Client: My target is an AlpA family transcriptional regulator from Psychrobacter: MPTTTLPLEGMSRASTILPLLPFGSTTLWQWSKNGKFPTPVKLSPTITAWRNRDVLNWLEQWHLDESEINNSVNNEVGGC

The starting antibody Fv is: VH: EVTLKESGPALVKPTQTLTLTCTFSGFSLSDDRNAVGWIRQPPGKALEWLANIKSKDKKYYNPSLKNRLTISKDTSKNQVVLTMTNMDPVDTATYYCARIEMGAYDVWGQGTMVTVSS VL: DIQMTQSPSSLSASVGDRVTITCLASEDVDLELAWYQQKPGKAPKLLIYAADTLESGVPSRFSGSGSGTDYTLTISSLQPEDFATYYCQQYDKDPLTFGGGTKVEIK

How does it sit?

Consultant: All structures and binding outcomes here come from computation, not experiment. Numbering is sequential along each chain. Heavy-chain Ala35, Asn52, Lys54, Tyr60 and Ile100 gather around target Pro45, and light-chain Tyr91 and Leu96 meet target Thr46. Heavy-chain Met102 and light-chain Tyr49 and Ala50 lie against Trp29 on a target helix. Light-chain Asp30, Glu32 and Asp92 form salt bridges with target Arg13.

Client: What does heavy-chain Arg33Gly do in the first round?

Consultant: It is predicted to bind worse, so the start remains the current lead. This CDR-H1 arginine only grazes target Lys42, yet glycine leaves no reliable pose. The side chain may help shape the loop.

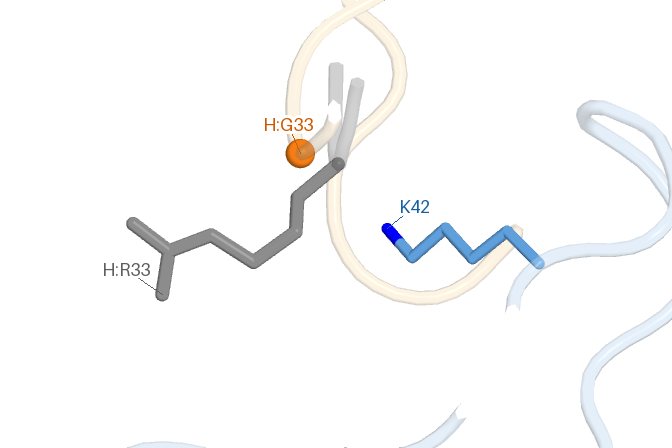
Heavy-chain Arg33Gly near target Lys42, with the old side chain gray, the new one orange and target residues blue. The close-ups each come from a single predicted structure, whose polar contacts are dashed; a bond that most other predictions lack is treated as absent in the text.

Client: And light-chain Thr53Val?

Consultant: That is expected to enhance affinity, and it is kept. In CDR-L2, threonine hydrogen-bonds to target Ser25, whereas valine rests against target Ser25, Thr26 and Trp29. Nonpolar contact seems to suit this helical patch better than a hydroxyl.

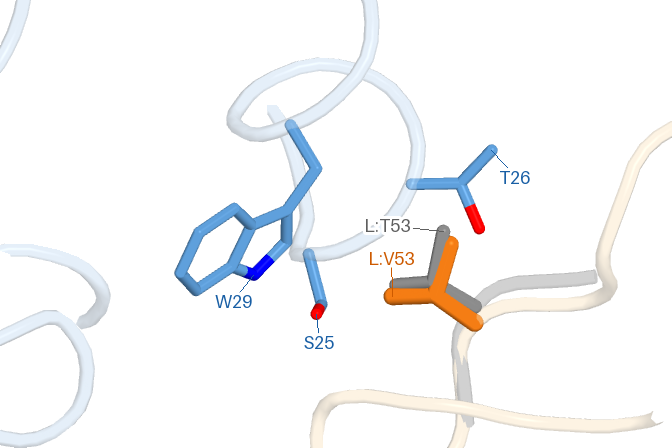
Light-chain Thr53Val with target Ser25, Thr26 and Trp29.

Client: What about heavy-chain Met102Phe with light-chain Leu96Val?

Consultant: The pair scores level with the current lead and is set aside. Phenylalanine adds contact with target Ser32 and Pro40, valine still meets target Thr46, and light-chain Asp94 gains a hydrogen bond there. Losses elsewhere, including light-chain Asp30's salt bridge, may offset this.

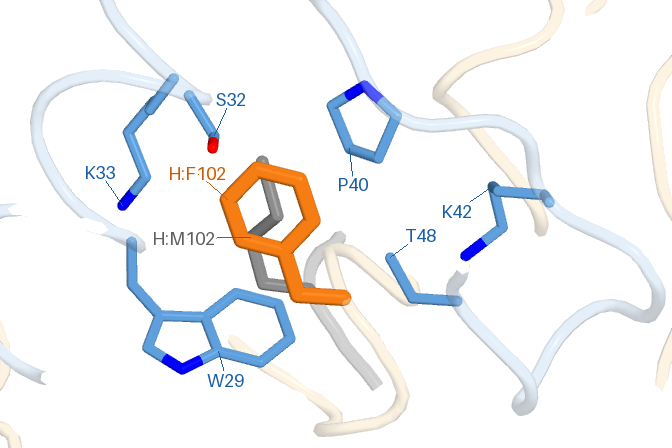
Heavy-chain Met102Phe with target Trp29, Ser32, Lys33 and Pro40.

Client: How does light-chain Glu55Tyr fare?

Consultant: It comes out ahead in the prediction and joins the current lead. Contacts don't explain why: the CDR-L2 glutamate brushes target Lys33, tyrosine makes no lasting contact, and heavy-chain Glu101 loses its backbone hydrogen bond to target Lys42.

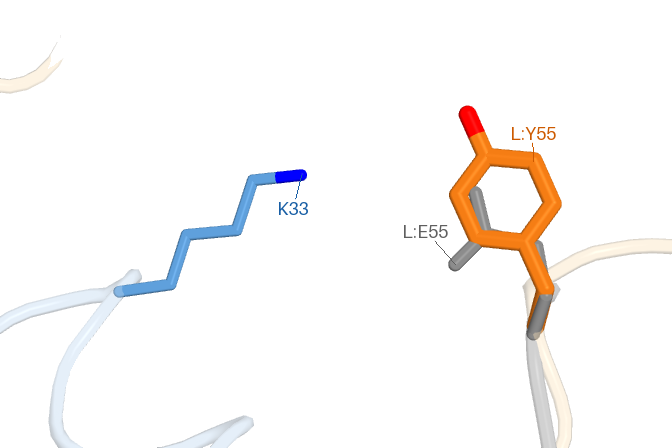
Light-chain Glu55Tyr with target Lys33.

Client: Light-chain Leu96Ser?

Consultant: It scores far below the current lead and is dropped. Leucine in CDR-L3 sits against target Thr46, and with serine the complex cannot be placed confidently. A small polar group probably cannot supply the packing that leucine or valine offers.

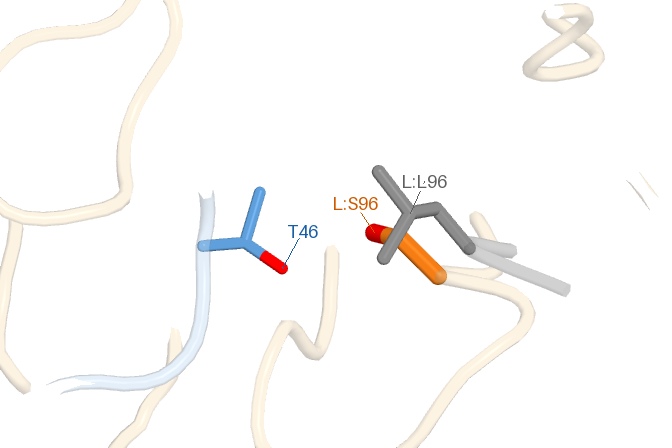
Light-chain Leu96Ser with target Thr46.

Client: What happens with heavy-chain Gly103Tyr?

Consultant: It is expected to reduce affinity, so glycine stays. This CDR-H3 glycine lightly touches target Lys42, Pro45 and Thr46, while tyrosine only skims target Lys33. There may be little room for a ring beside the target loop.

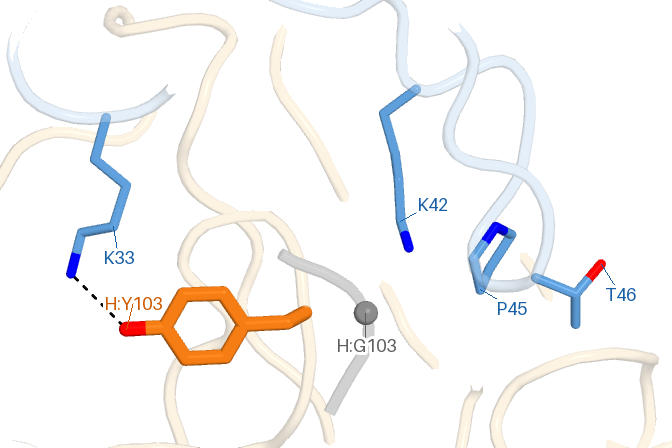
Heavy-chain Gly103Tyr with target Lys33, Lys42, Pro45 and Thr46.

Client: And heavy-chain Arg33His?

Consultant: This is predicted to be very harmful and is discarded. As with glycine, a marginal contact with target Lys42 gives way to an uncertain pose. Arginine's length or charge may matter, though that contact alone hardly explains the loss.

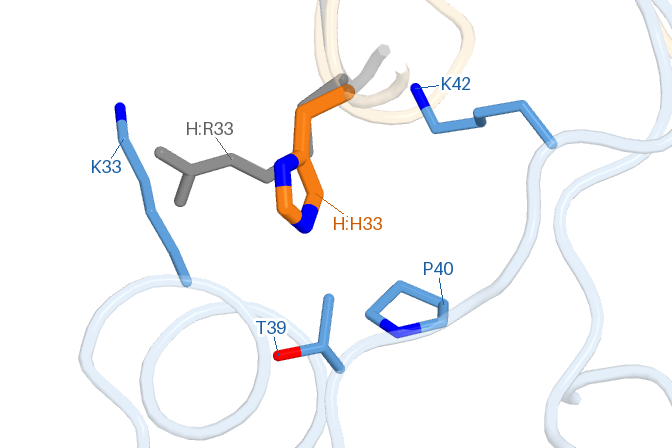
Heavy-chain Arg33His with target Lys33, Thr39, Pro40 and Lys42.

Client: The next round pairs heavy-chain Asp32Ser and Met102Phe.

Consultant: They come out far behind in the prediction, and neither is kept. Aspartate grazes target Lys42 and methionine covers target Trp29 and Lys33, but the variant has no dependable pose. Phenylalanine's earlier tolerance points toward the CDR-H1 serine, without isolating it.

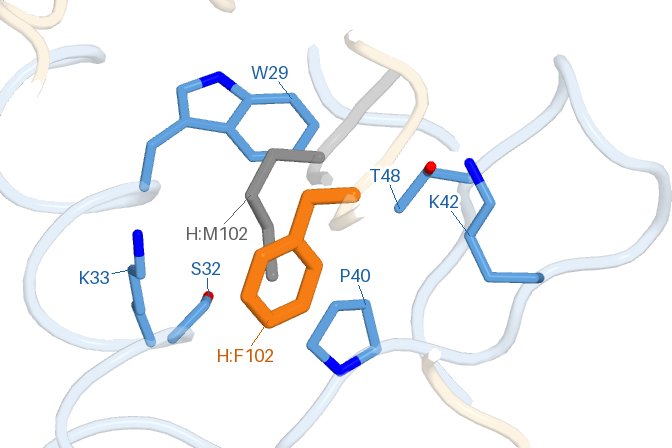
Heavy-chain Met102Phe with target Trp29, Ser32, Lys33 and Pro40.

Client: Heavy-chain Tyr105Phe with light-chain Asp30Gly?

Consultant: That variant is predicted to bind much worse, so the current lead stands. The tyrosine has no stable target contact, whereas the CDR-L1 aspartate pairs with target Arg13 and hydrogen-bonds to target Ser15. Losing the aspartate plausibly explains the now uncertain pose, though either edit could contribute.

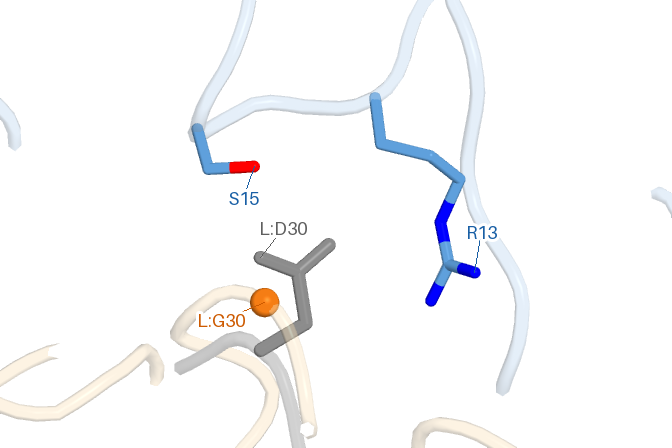
Light-chain Asp30Gly with target Arg13 and Ser15.

Client: How about heavy-chain Tyr60Asp with light-chain Tyr49Leu?

Consultant: Together they score far below the current lead and are dropped. The CDR-H2 tyrosine leans on target Pro45 and the framework tyrosine on target Trp29; without them, no convincing pose emerges. Aromatic faces suit both target rings, but the edits' effects cannot be separated.

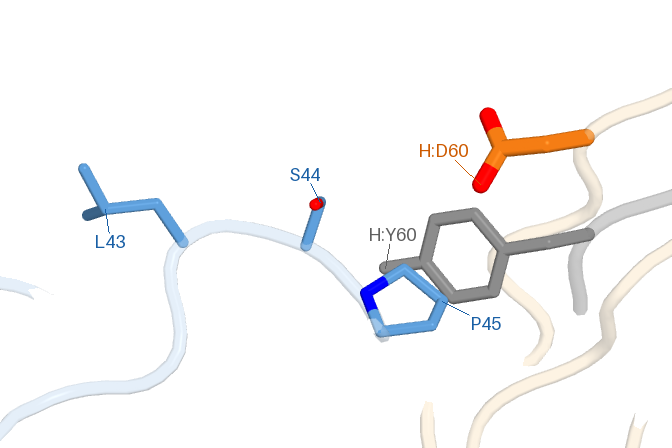
Heavy-chain Tyr60Asp with target Leu43, Ser44 and Pro45.

Client: And light-chain Asp30Gln alone?

Consultant: It is expected to reduce affinity sharply, so aspartate stays. The contacts with target Arg13 and Ser15 give way to an unresolved pose. Glutamine can hydrogen-bond but is longer and neutral, suggesting that this site needs aspartate's charge, its short reach, or both.

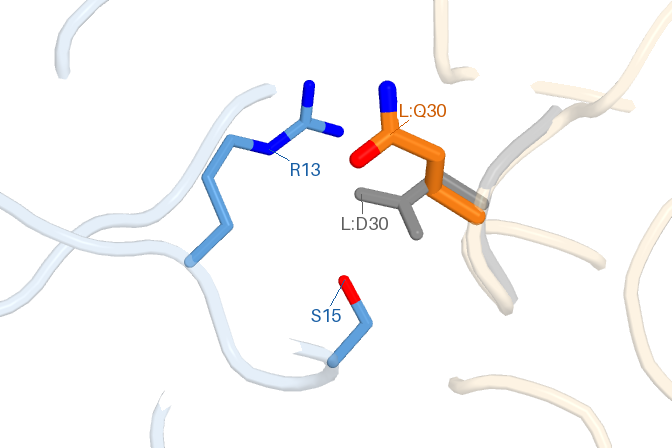
Light-chain Asp30Gln with target Arg13 and Ser15.

Client: What do heavy-chain Lys54Asp and Met102Trp do together?

Consultant: They are predicted to be helpful, and both enter the current lead. Tryptophan keeps methionine's contacts with target Trp29 and Lys33 and reaches target Pro40. In CDR-H2, lysine lies along target Ser44 and Pro45, while aspartate just brushes that proline. Some packing on target Thr46 and Arg13 is lost elsewhere. This round alone cannot assign the credit.

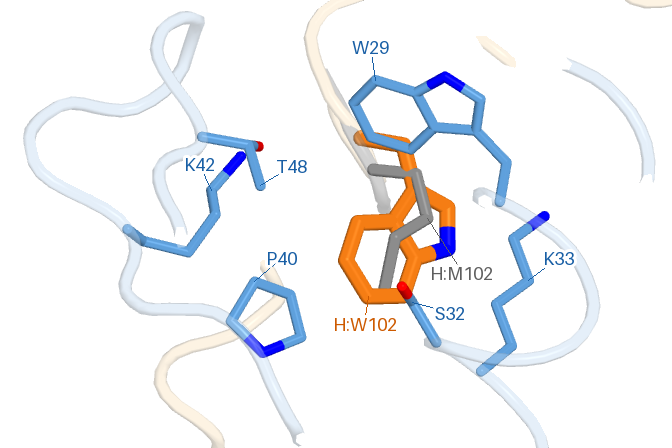
Heavy-chain Met102Trp with target Trp29, Lys33 and Pro40.

Client: What if heavy-chain Trp102Met restores the methionine?

Consultant: It is predicted to be harmless but no better, so tryptophan stays. Contact with target Pro40 disappears at no evident cost. That points to heavy-chain Asp54 as the source of the previous gain, perhaps because its charge suits a surface bearing target Lys42.

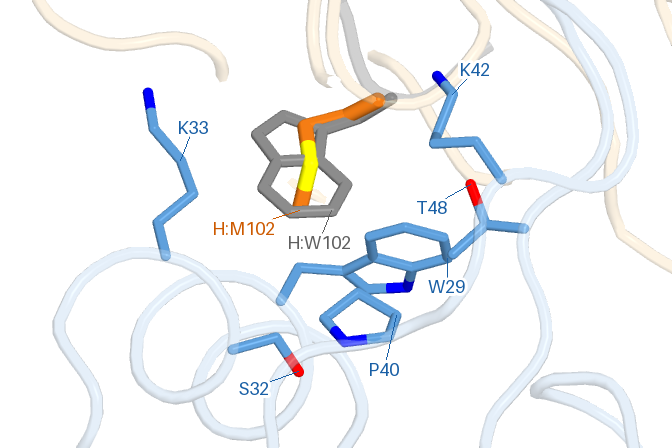
Heavy-chain Trp102Met with target Trp29, Lys33 and Pro40.

Client: Light-chain Glu32Ser?

Consultant: It scores above the current lead and is carried forward. This CDR-L1 position trades packing and a salt bridge with target Arg13 for a hydrogen bond. Light-chain Asp30 regains packing on that arginine, and heavy-chain Arg33 gains a backbone hydrogen bond to target Lys42. Serine may ease crowding among the acidic side chains.

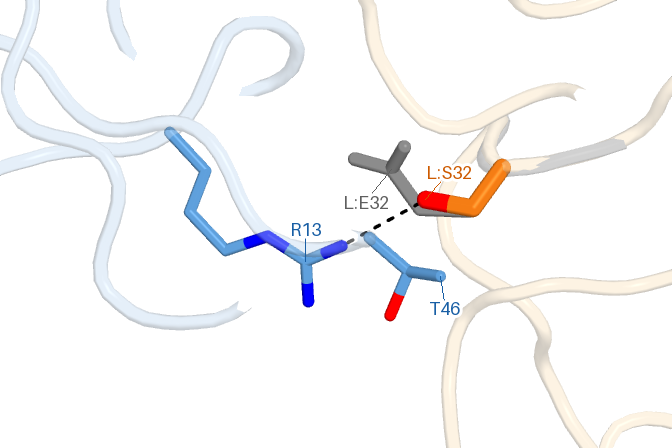
Light-chain Glu32Ser with target Arg13 and Thr46.

Client: And light-chain Asp52Gly with Tyr91Phe on the same chain?

Consultant: The pair comes out behind in the prediction and is not kept. Phenylalanine preserves the packing and backbone hydrogen bond at target Thr46. Glycine loses the hydrogen bond to target Ser25 and merely skims target Thr26, making it the likelier cause.

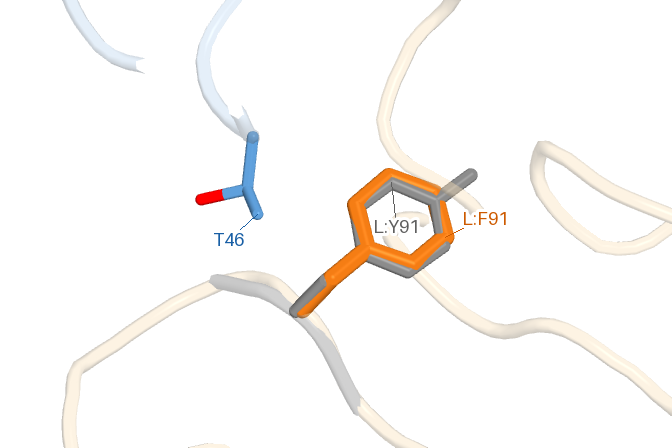
Light-chain Tyr91Phe with target Thr46.

Client: Heavy-chain Glu101Asp with light-chain Tyr91Leu?

Consultant: Predicted binding is about the same, and the current lead holds. The shorter aspartate loses the backbone hydrogen bond to target Lys42. Leucine keeps tyrosine's interactions with target Thr46, though light-chain Leu96 loses its contact there. A backbone bond needs no ring, which may explain the tolerance.

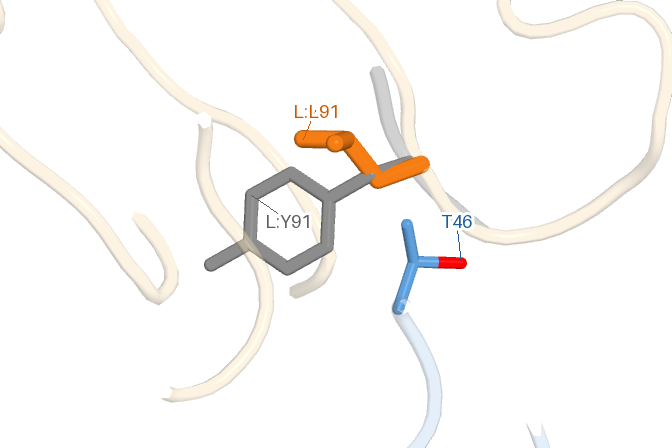
Light-chain Tyr91Leu with target Thr46.

Client: What about heavy-chain Trp102Phe?

Consultant: It scores about even, so tryptophan remains. Phenylalanine still covers target Trp29 and Lys33, exchanging target Pro40 for Ser32 and Lys42. This patch appears to accept several large hydrophobic side chains.

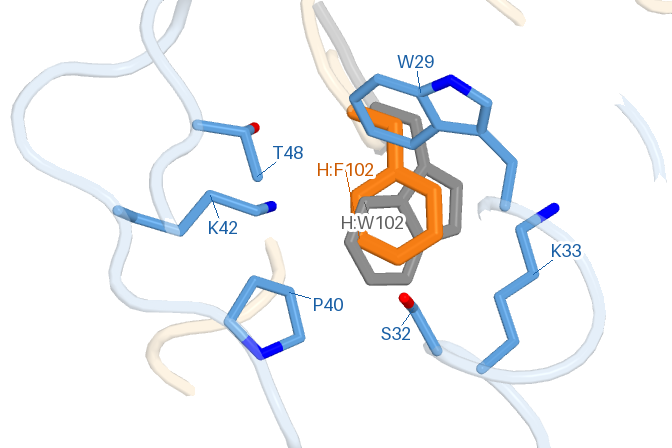
Heavy-chain Trp102Phe with target Trp29, Ser32, Lys33, Pro40 and Lys42.

Client: Which design is best overall?

Consultant: The one carrying heavy-chain Lys54Asp and Met102Trp with light-chain Glu32Ser, Thr53Val and Glu55Tyr. It is predicted to bind far better than the start, with a confidently modelled interface: VH: EVTLKESGPALVKPTQTLTLTCTFSGFSLSDDRNAVGWIRQPPGKALEWLANIDSKDKKYYNPSLKNRLTISKDTSKNQVVLTMTNMDPVDTATYYCARIEWGAYDVWGQGTMVTVSS VL: DIQMTQSPSSLSASVGDRVTITCLASEDVDLSLAWYQQKPGKAPKLLIYAADVLYSGVPSRFSGSGSGTDYTLTISSLQPEDFATYYCQQYDKDPLTFGGGTKVEIK

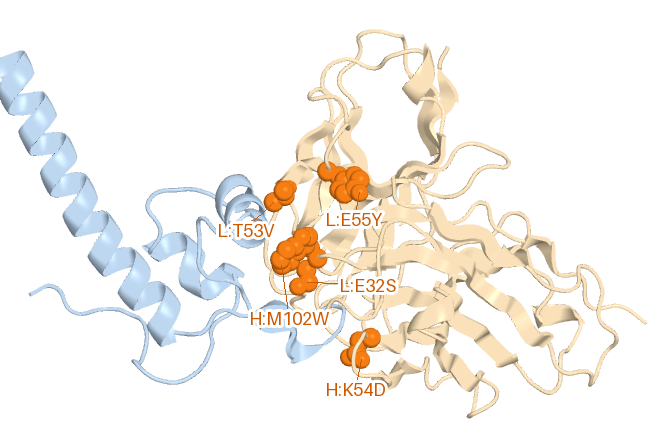
The whole final complex, with the target pale blue, the binder pale orange and side chains that differ from the start as orange spheres.

Client: So what does this target want from a binder?

Consultant: At target Arg13, the predictions favor light-chain Asp30 and a small polar residue at light-chain 32, alongside the salt bridge from light-chain Asp92. Around target Trp29, they favor valine at light-chain 53 and accept methionine, phenylalanine or tryptophan at heavy-chain 102. Target Pro45 and Thr46 appear to want hydrophobic cover, including from light-chain 91 and 96. Heavy-chain Asp54 and light-chain Tyr55 seem preferred despite little direct contact.

The predictions argue against replacing heavy-chain Arg33 or light-chain Asp30, adding bulk at heavy-chain Gly103, or putting a small polar residue at light-chain 96. On the weaker evidence of paired edits, they also favor keeping heavy-chain Asp32 and Tyr60 and light-chain Tyr49 and Asp52.